Designing a minibinder for a BAG domain-containing protein from Capitella teleta

Let's begin with a tryptophan, the only one in our target sequence. It sits on a helix, in a site that mixes aromatic and aliphatic side chains with glutamates and lysines. The target is a BAG domain-containing protein from Capitella teleta, possibly just one domain of it, and the binder has 63 residues. Every structure and outcome you'll hear about is computed, and none has been measured at the bench.

The target: MDSFNDSGYFPGNEDLCVDLEGRLVELEEKASKVKHALQLVKGMITTIEREVEQDEGRSSSKEKWIASVERLAKVYFKRNQLQTARDQVLEEIQEVYTELDNITE

The starting binder: DDDDDADVIIRALTLAIRRGPVTDERDASALVERLIRLSGSSFSPRSEARVRRRMEEVLRARA

Modelled complex:
């Protein structure tokens, strides 16, 4: 087997590559789900901001206006959670690519 | 993280003071406490201090 092109190649490396490629598929699916959820949340923010602007100066209730601001804050908190999840998934994807490069080189 | 959630609270607080009905420190502090609870986050003393410092700045600028 002197046709090996990369130093350190072993039969076990094929199993690890398959495992890593399978993990990569799973991570890409998760990234897609988080991306979709972020798109939905950004749409909700736009909608709620328009509602708050329409209520500006019209609400006679301090409590009602504050509740609208709290509703907006809740959606922003969710956006922060999703952005963190996205960043974590992307970092995990990068780590898999790095491991794949290390095996194949 | 608690810094990103602190930014949300500052944004909401600024909106409530500049465009809304919050005019004094008591009402602003009550809103801050409620928003921290809504975030579900554990805030560091540094992040909470940053929020309260910004609250005071925005209240002074309105007065």
């Amino acid at each position: 087997m002197d046709s090996f092109n990369d130093s350190g190649y072993f039969p076990g490396n094929e199993d690890l590559c398959v495992d890593l490629e399978g993990r990569l598929v799973e991570l890409e699916e998760k990234a897609s789900k988080v991306k979709h959820a972020l798109q939905l949340v950004k749409g909700m923010i736009t909608t709620i901001e328009r509602e708050v602007e329409q209520d500006e100066g019209r609400s006679s209730s301090k409590e009602k206006w504050i509740a609208s601001v709290e509703r907006l804050a809740k959606v922003y908190f969710k956006r922060n959670q999703l952005q963190t999840a996205r960043d974590q998934v992307l970092e995990e994807i990068q780590e898999v690519y790095t491991e794949l490069d290390n095996i194949t080189e | 993280d608690d810094d990103d959630d602190a930014d949300v609270i500052i944004r909401a607080l600024t909106l409530a003071i500049r465009r809304g009905p919050v005019t004094d420190e008591r009402d602003a502090s009550a809103l801050v406490e409620r928003l921290i609870r809504l975030s579900g986050s554990s805030f560091s003393p540094r992040s909470e201090a940053r929020v309260r410092r910004r609250m005071e700045e925005v209240l002074r600028a309105r007065a």

The binder's first helix runs past the target's N80, F77, Y76 and A73 toward W65. In the loop that follows, the binder's P21 rests against the target's K62, W65 and I66, and the second helix comes back along the target's E70, K74 and F77. Each design is made from the best one so far, which I'll call the parent, and all edits are to the binder.

We start with D to P at position 27. Versus the parent, this design is predicted to bind about equally well. The aspartate, in the second helix, forms a salt bridge with the target's K62, while proline holds no steady contact. The binder's R19 also comes off the target's W65. Neither contact seems to be worth much, and we keep the parent.

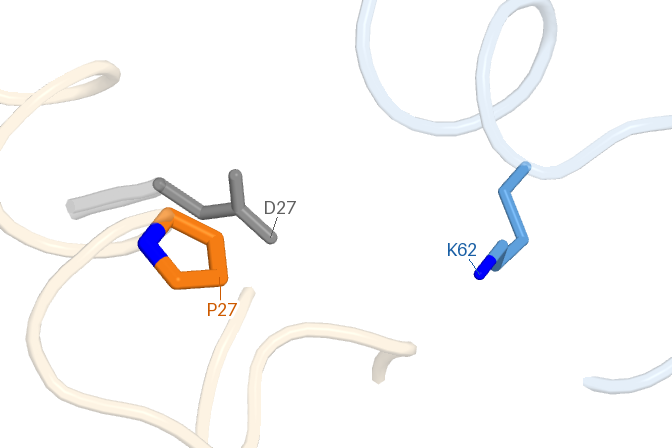
D to P at position 27, with the old side chain in gray, the new one in orange and the target's K62 in blue. In every panel, a dashed line is a polar contact in that particular model; only those that persist from model to model count as bonds in the text.

R to E at position 11 is predicted to weaken binding. This first-helix arginine pairs with the target's E49, and both hydrogen-bonds to and leans on its Y76. Glutamate keeps none of that, and the binder's R19 again leaves W65. We have put a negative charge near an acidic target residue, which plausibly explains the loss. The parent stays.

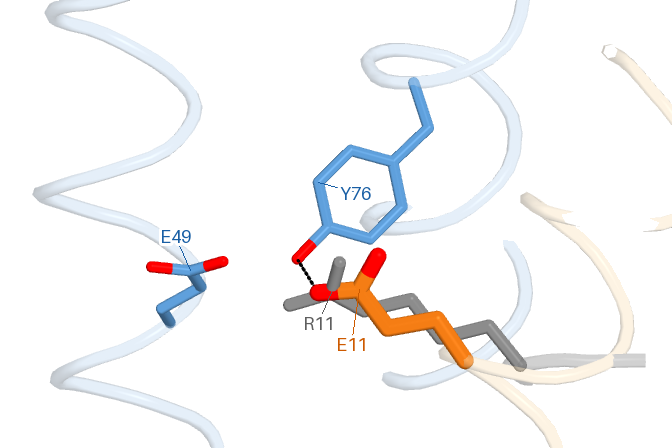
R to E at position 11, with the target's E49 and Y76.

Here's my read on S to G at position 39: probably a large loss in predicted affinity. Serine, in the second helix, sits against the target's F77, whereas glycine only grazes F77 and Q81. The binder's L38 now reaches F77, and its R19 drops W65. Removing the side chain may cost both a close fit and some helix stability, since glycine makes a backbone more flexible. We keep the serine.

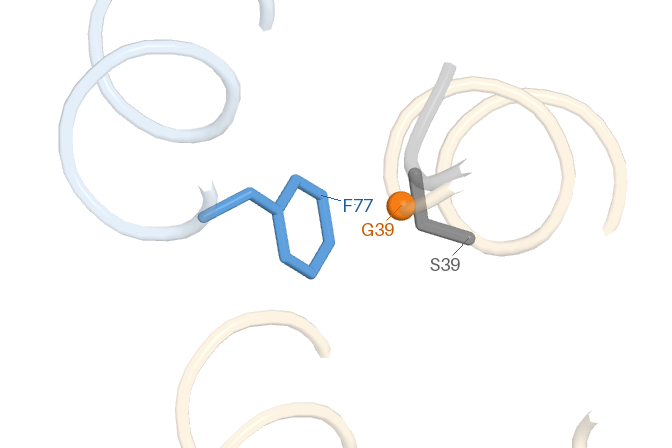
S to G at position 39, with the target's F77.

Next is L to R at position 15, and against the parent it is predicted to bind better. Leucine, in the first helix, lies on the target's V52 and W65. Arginine stays on W65 and adds a salt bridge to the target's E56, although the V52 contact goes and the binder's R11 loses its hydrogen bond to Y76. Arginine likely suits this spot because its long stem can lie along the ring while its charged tip reaches an acid. This design becomes the parent.

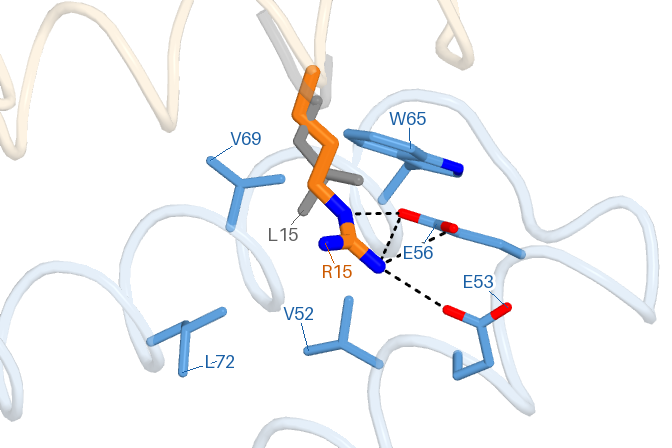
L to R at position 15, with the target's V52, E53, E56, W65, V69 and L72.

D to E at position 5 weakens binding in the prediction. Both side chains touch the target's F77 from the first helix, but only aspartate hydrogen-bonds to the target's N80. The charge is the same, so I suspect the extra carbon puts the carboxylate out of position. A new salt bridge from the binder's R19 to the target's E53 doesn't rescue the design, and we set it aside.

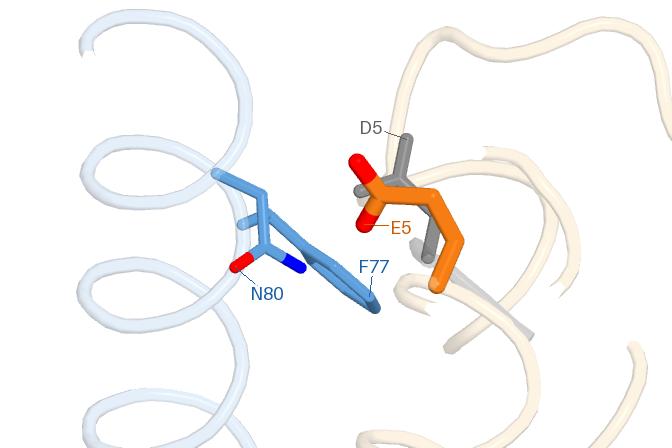
D to E at position 5, with the target's F77 and N80.

My read on D to S at position 1 together with R to L at position 15 is a probable loss in computed affinity. Position 1, at the binder's tip, just brushes the target's T84 with either residue. Leucine at 15 keeps W65 but gives up the salt bridge to E56. Since we have already compared leucine and arginine here on their own, that reversal is the likelier cause. Neither edit is kept.

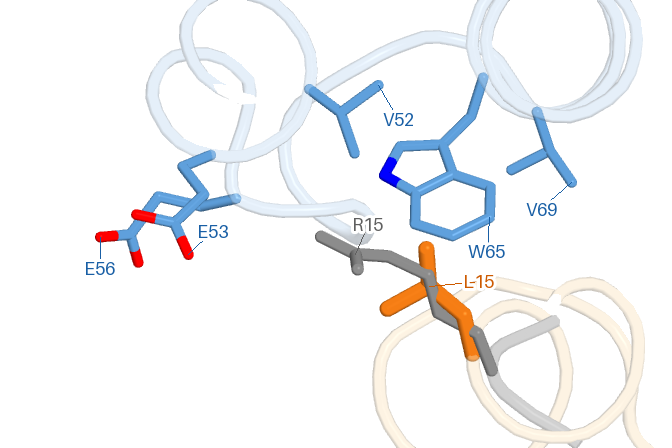
R to L at position 15, with the target's V52, E53, E56, W65 and V69.

Now take D to S at position 1 with L to F at position 31. Versus the parent, the pair is predicted to bind better. Position 1 still only brushes T84. In the second helix, leucine at 31 hardly reaches the target's I66 and E70, while phenylalanine settles against both. The larger ring may be filling spare room, though we never see this edit alone.

The contacts around it shift too. The binder's R15 trades the target's E56 for E49 and picks up V52, and the binder's R19 comes to lie on E56. The binder's D27 loses K62, and its L38 loses E70. Both edits go into the new parent.

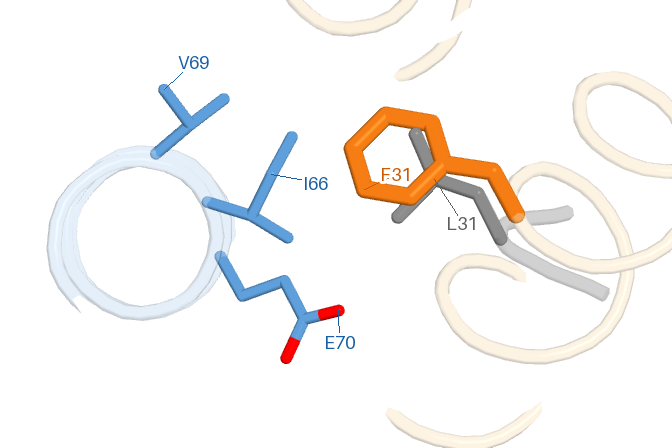
L to F at position 31, with the target's I66, V69 and E70.

R to S at position 19 with L to F at position 38 leaves predicted binding about unchanged. In the first helix, arginine at 19 lies along the target's E56 and forms a salt bridge with it; serine hydrogen-bonds to E56 instead and touches W65. In the second helix, leucine at 38 contacts the target's K74, and phenylalanine spreads over E70, K74 and F77. Either both edits matter little or they offset each other. The parent stands.

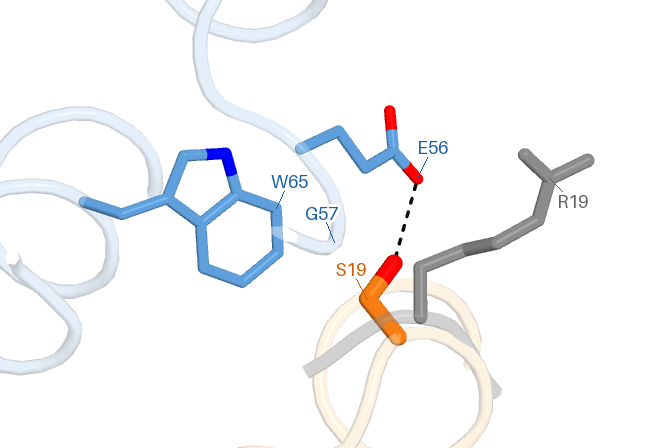
R to S at position 19, with the target's E56, G57 and W65.

What about A to K at position 12 with L to E at position 35? My read is probably a large loss in predicted affinity. In the parent, the first-helix alanine is in glancing contact with the target's V69, and the second-helix leucine lies against its E70. The new design can't be placed on the target with confidence, so I have no new contacts to describe. Lysine may be crowded, or glutamate may be repelled by E70, and we can't separate the two. We discard both.

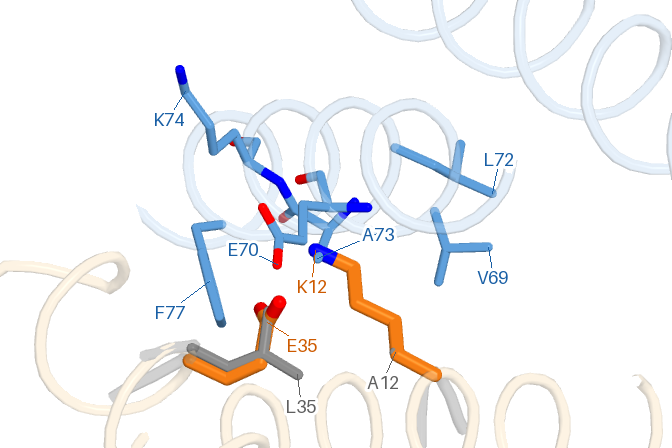
L to E at position 35 and A to K at position 12, laid onto the parent's pose, with the target's V69, E70, L72, A73, K74 and F77.

Compared with the parent, R to N at position 19 is expected to bind about as well. Asparagine stays against the target's E56 and replaces the salt bridge with a hydrogen bond. As the serine hinted, this position doesn't seem to need a charge. With no clear gain, arginine stays.

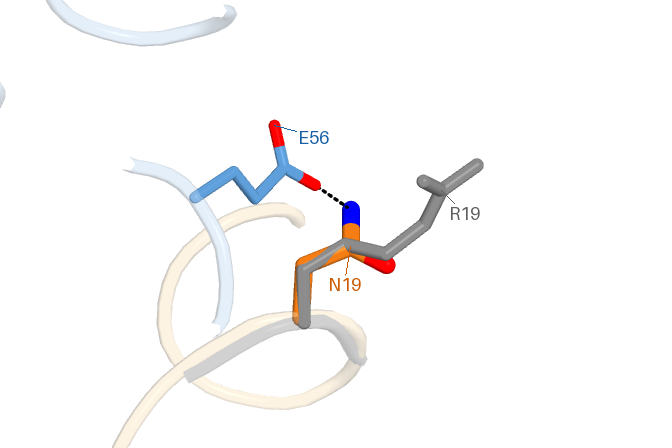
R to N at position 19, with the target's E56.

V to Y at position 8 with R to Y at position 15 is predicted to weaken binding greatly. Tyrosine at 8, in the first helix, touches the target's A73, Y76 and F77, just as valine does. Tyrosine at 15 keeps V52 and W65, and lies against E56 with a hydrogen bond, but the salt bridge to E49 is gone. Elsewhere, the binder's D4, A16 and L38 gain packing on the target's N80, W65 and E70 respectively, while its F31 slips off E70. The lost charge or the added bulk could matter, but these contacts don't explain so large a drop. We keep the parent.

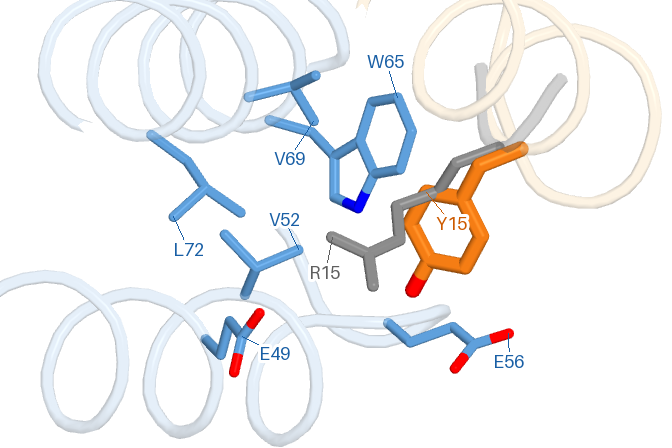
R to Y at position 15, with the target's E49, V52, E56, W65, V69 and L72.

My read on S to V at position 1 is probably no real difference in modelled affinity. Serine skims the target's T84, valine skims N80 and T84, and the binder's P21 loses touch with K62. The tip of the chain seems too lightly engaged for this swap to count, so serine remains.

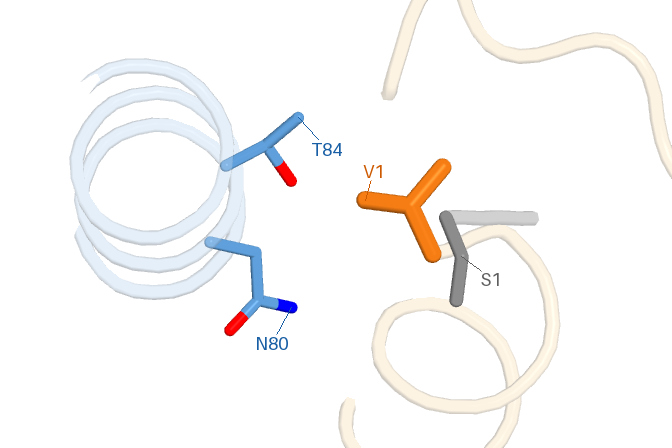
S to V at position 1, with the target's N80 and T84.

Then we have L to M at position 35 with S to L at position 39. Versus the parent, this design is predicted to bind far worse. The original second-helix residues rest on the target's E70 and F77 respectively, and their replacements yield no reliable pose. Leucine may be too large for the serine's place, or methionine may fit less well than a branched leucine. Neither is carried forward.

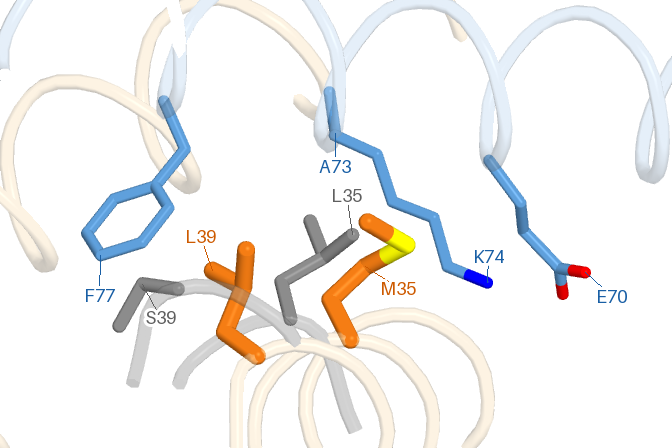
L to M at position 35 and S to L at position 39, with the target's E70, A73, K74 and F77.

F to H at position 31 with L to K at position 35 sharply weakens predicted binding. In the parent, both residues cover the target's E70, and the phenylalanine also covers I66. You might expect lysine to welcome a nearby glutamate, but the design has no dependable placement. Both edits make a nonpolar face more polar, which may harm the interface or the binder's own fold. The parent stays.

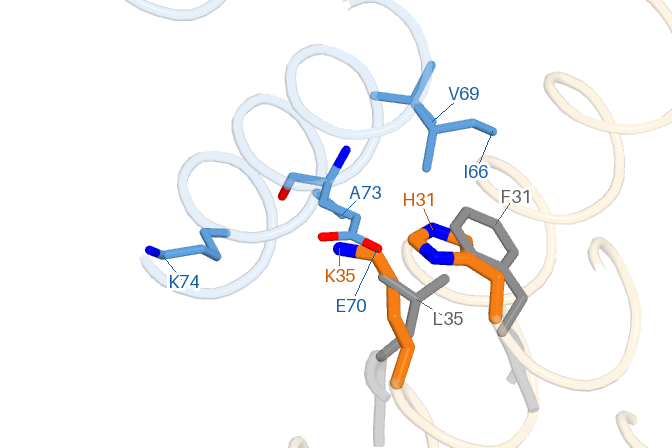
L to K at position 35 and F to H at position 31, laid onto the parent's pose, with the target's I66, V69, E70, A73 and K74.

Here's how I read V to L at position 8 with S to E at position 39: probably a large fall in computed affinity. The parent's valine nestles among the target's A73, Y76 and F77, and its serine meets F77 from the other helix. With the edits, the pose becomes uncertain. Both put larger side chains near the same ring, so crowding is a reasonable guess, though I can't say which is responsible. We drop both.

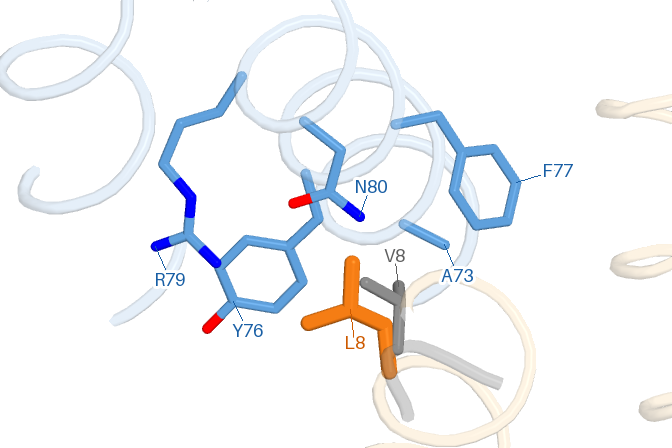
V to L at position 8, with the target's A73, Y76, F77, R79 and N80.

I to L at position 9 with A to N at position 16 is predicted to bind far worse than the parent. Both are in the first helix, where isoleucine presses on the target's F77 and alanine lightly touches its W65 and I66. Again there is no trustworthy pose. A change in branching at 9, or a larger polar group at 16, could spoil the fit. We keep neither.

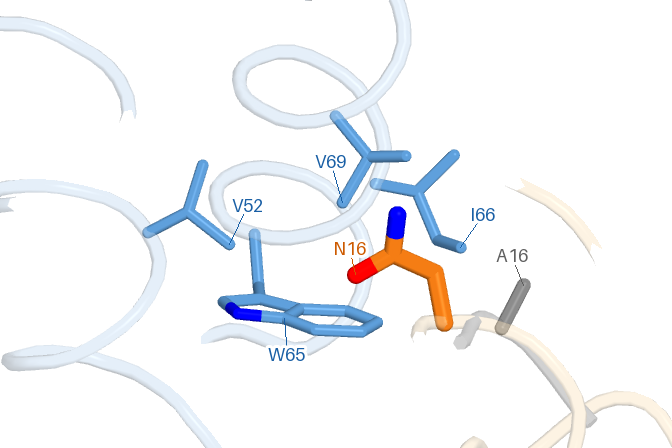
A to N at position 16, laid onto the parent's pose, with the target's V52, W65, I66 and V69.

The best design overall carries D to S at position 1, L to R at position 15 and L to F at position 31. It is predicted to bind far better than the starting binder, with a confidently modelled interface.

The final binder: SDDDDADVIIRALTRAIRRGPVTDERDASAFVERLIRLSGSSFSPRSEARVRRRMEEVLRARA

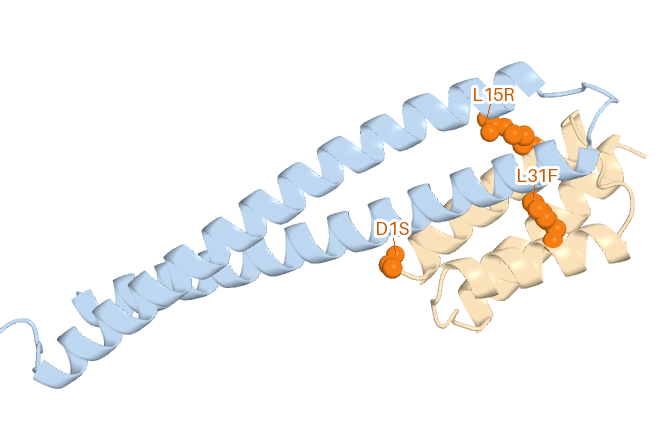
The whole final complex, with the target in pale blue, the binder in pale orange and the side chains that differ from the start as orange spheres.

So what does this target want? Around its F77, the predictions favor a close fit from the binder's V8, I9 and S39, plus a short aspartate at position 5 to hydrogen-bond with the target's N80. Around its W65, they favor arginine at binder position 15, lying on the ring and reaching a glutamate, with the binder's P21 retained nearby. Over its I66 and E70, they favor nonpolar cover from the binder's F31 and L35, with the binder's R34 supplying a salt bridge to E70. Binder positions 1, 19 and 27 look tolerant of the edits tried.

The predictions argue against glutamate at binder position 5 or 11, and against glycine at 39. They also discourage larger side chains at 8, 12, 16 and 39, and polar ones at 31 and 35, but hold that advice more loosely, because those edits all come in pairs.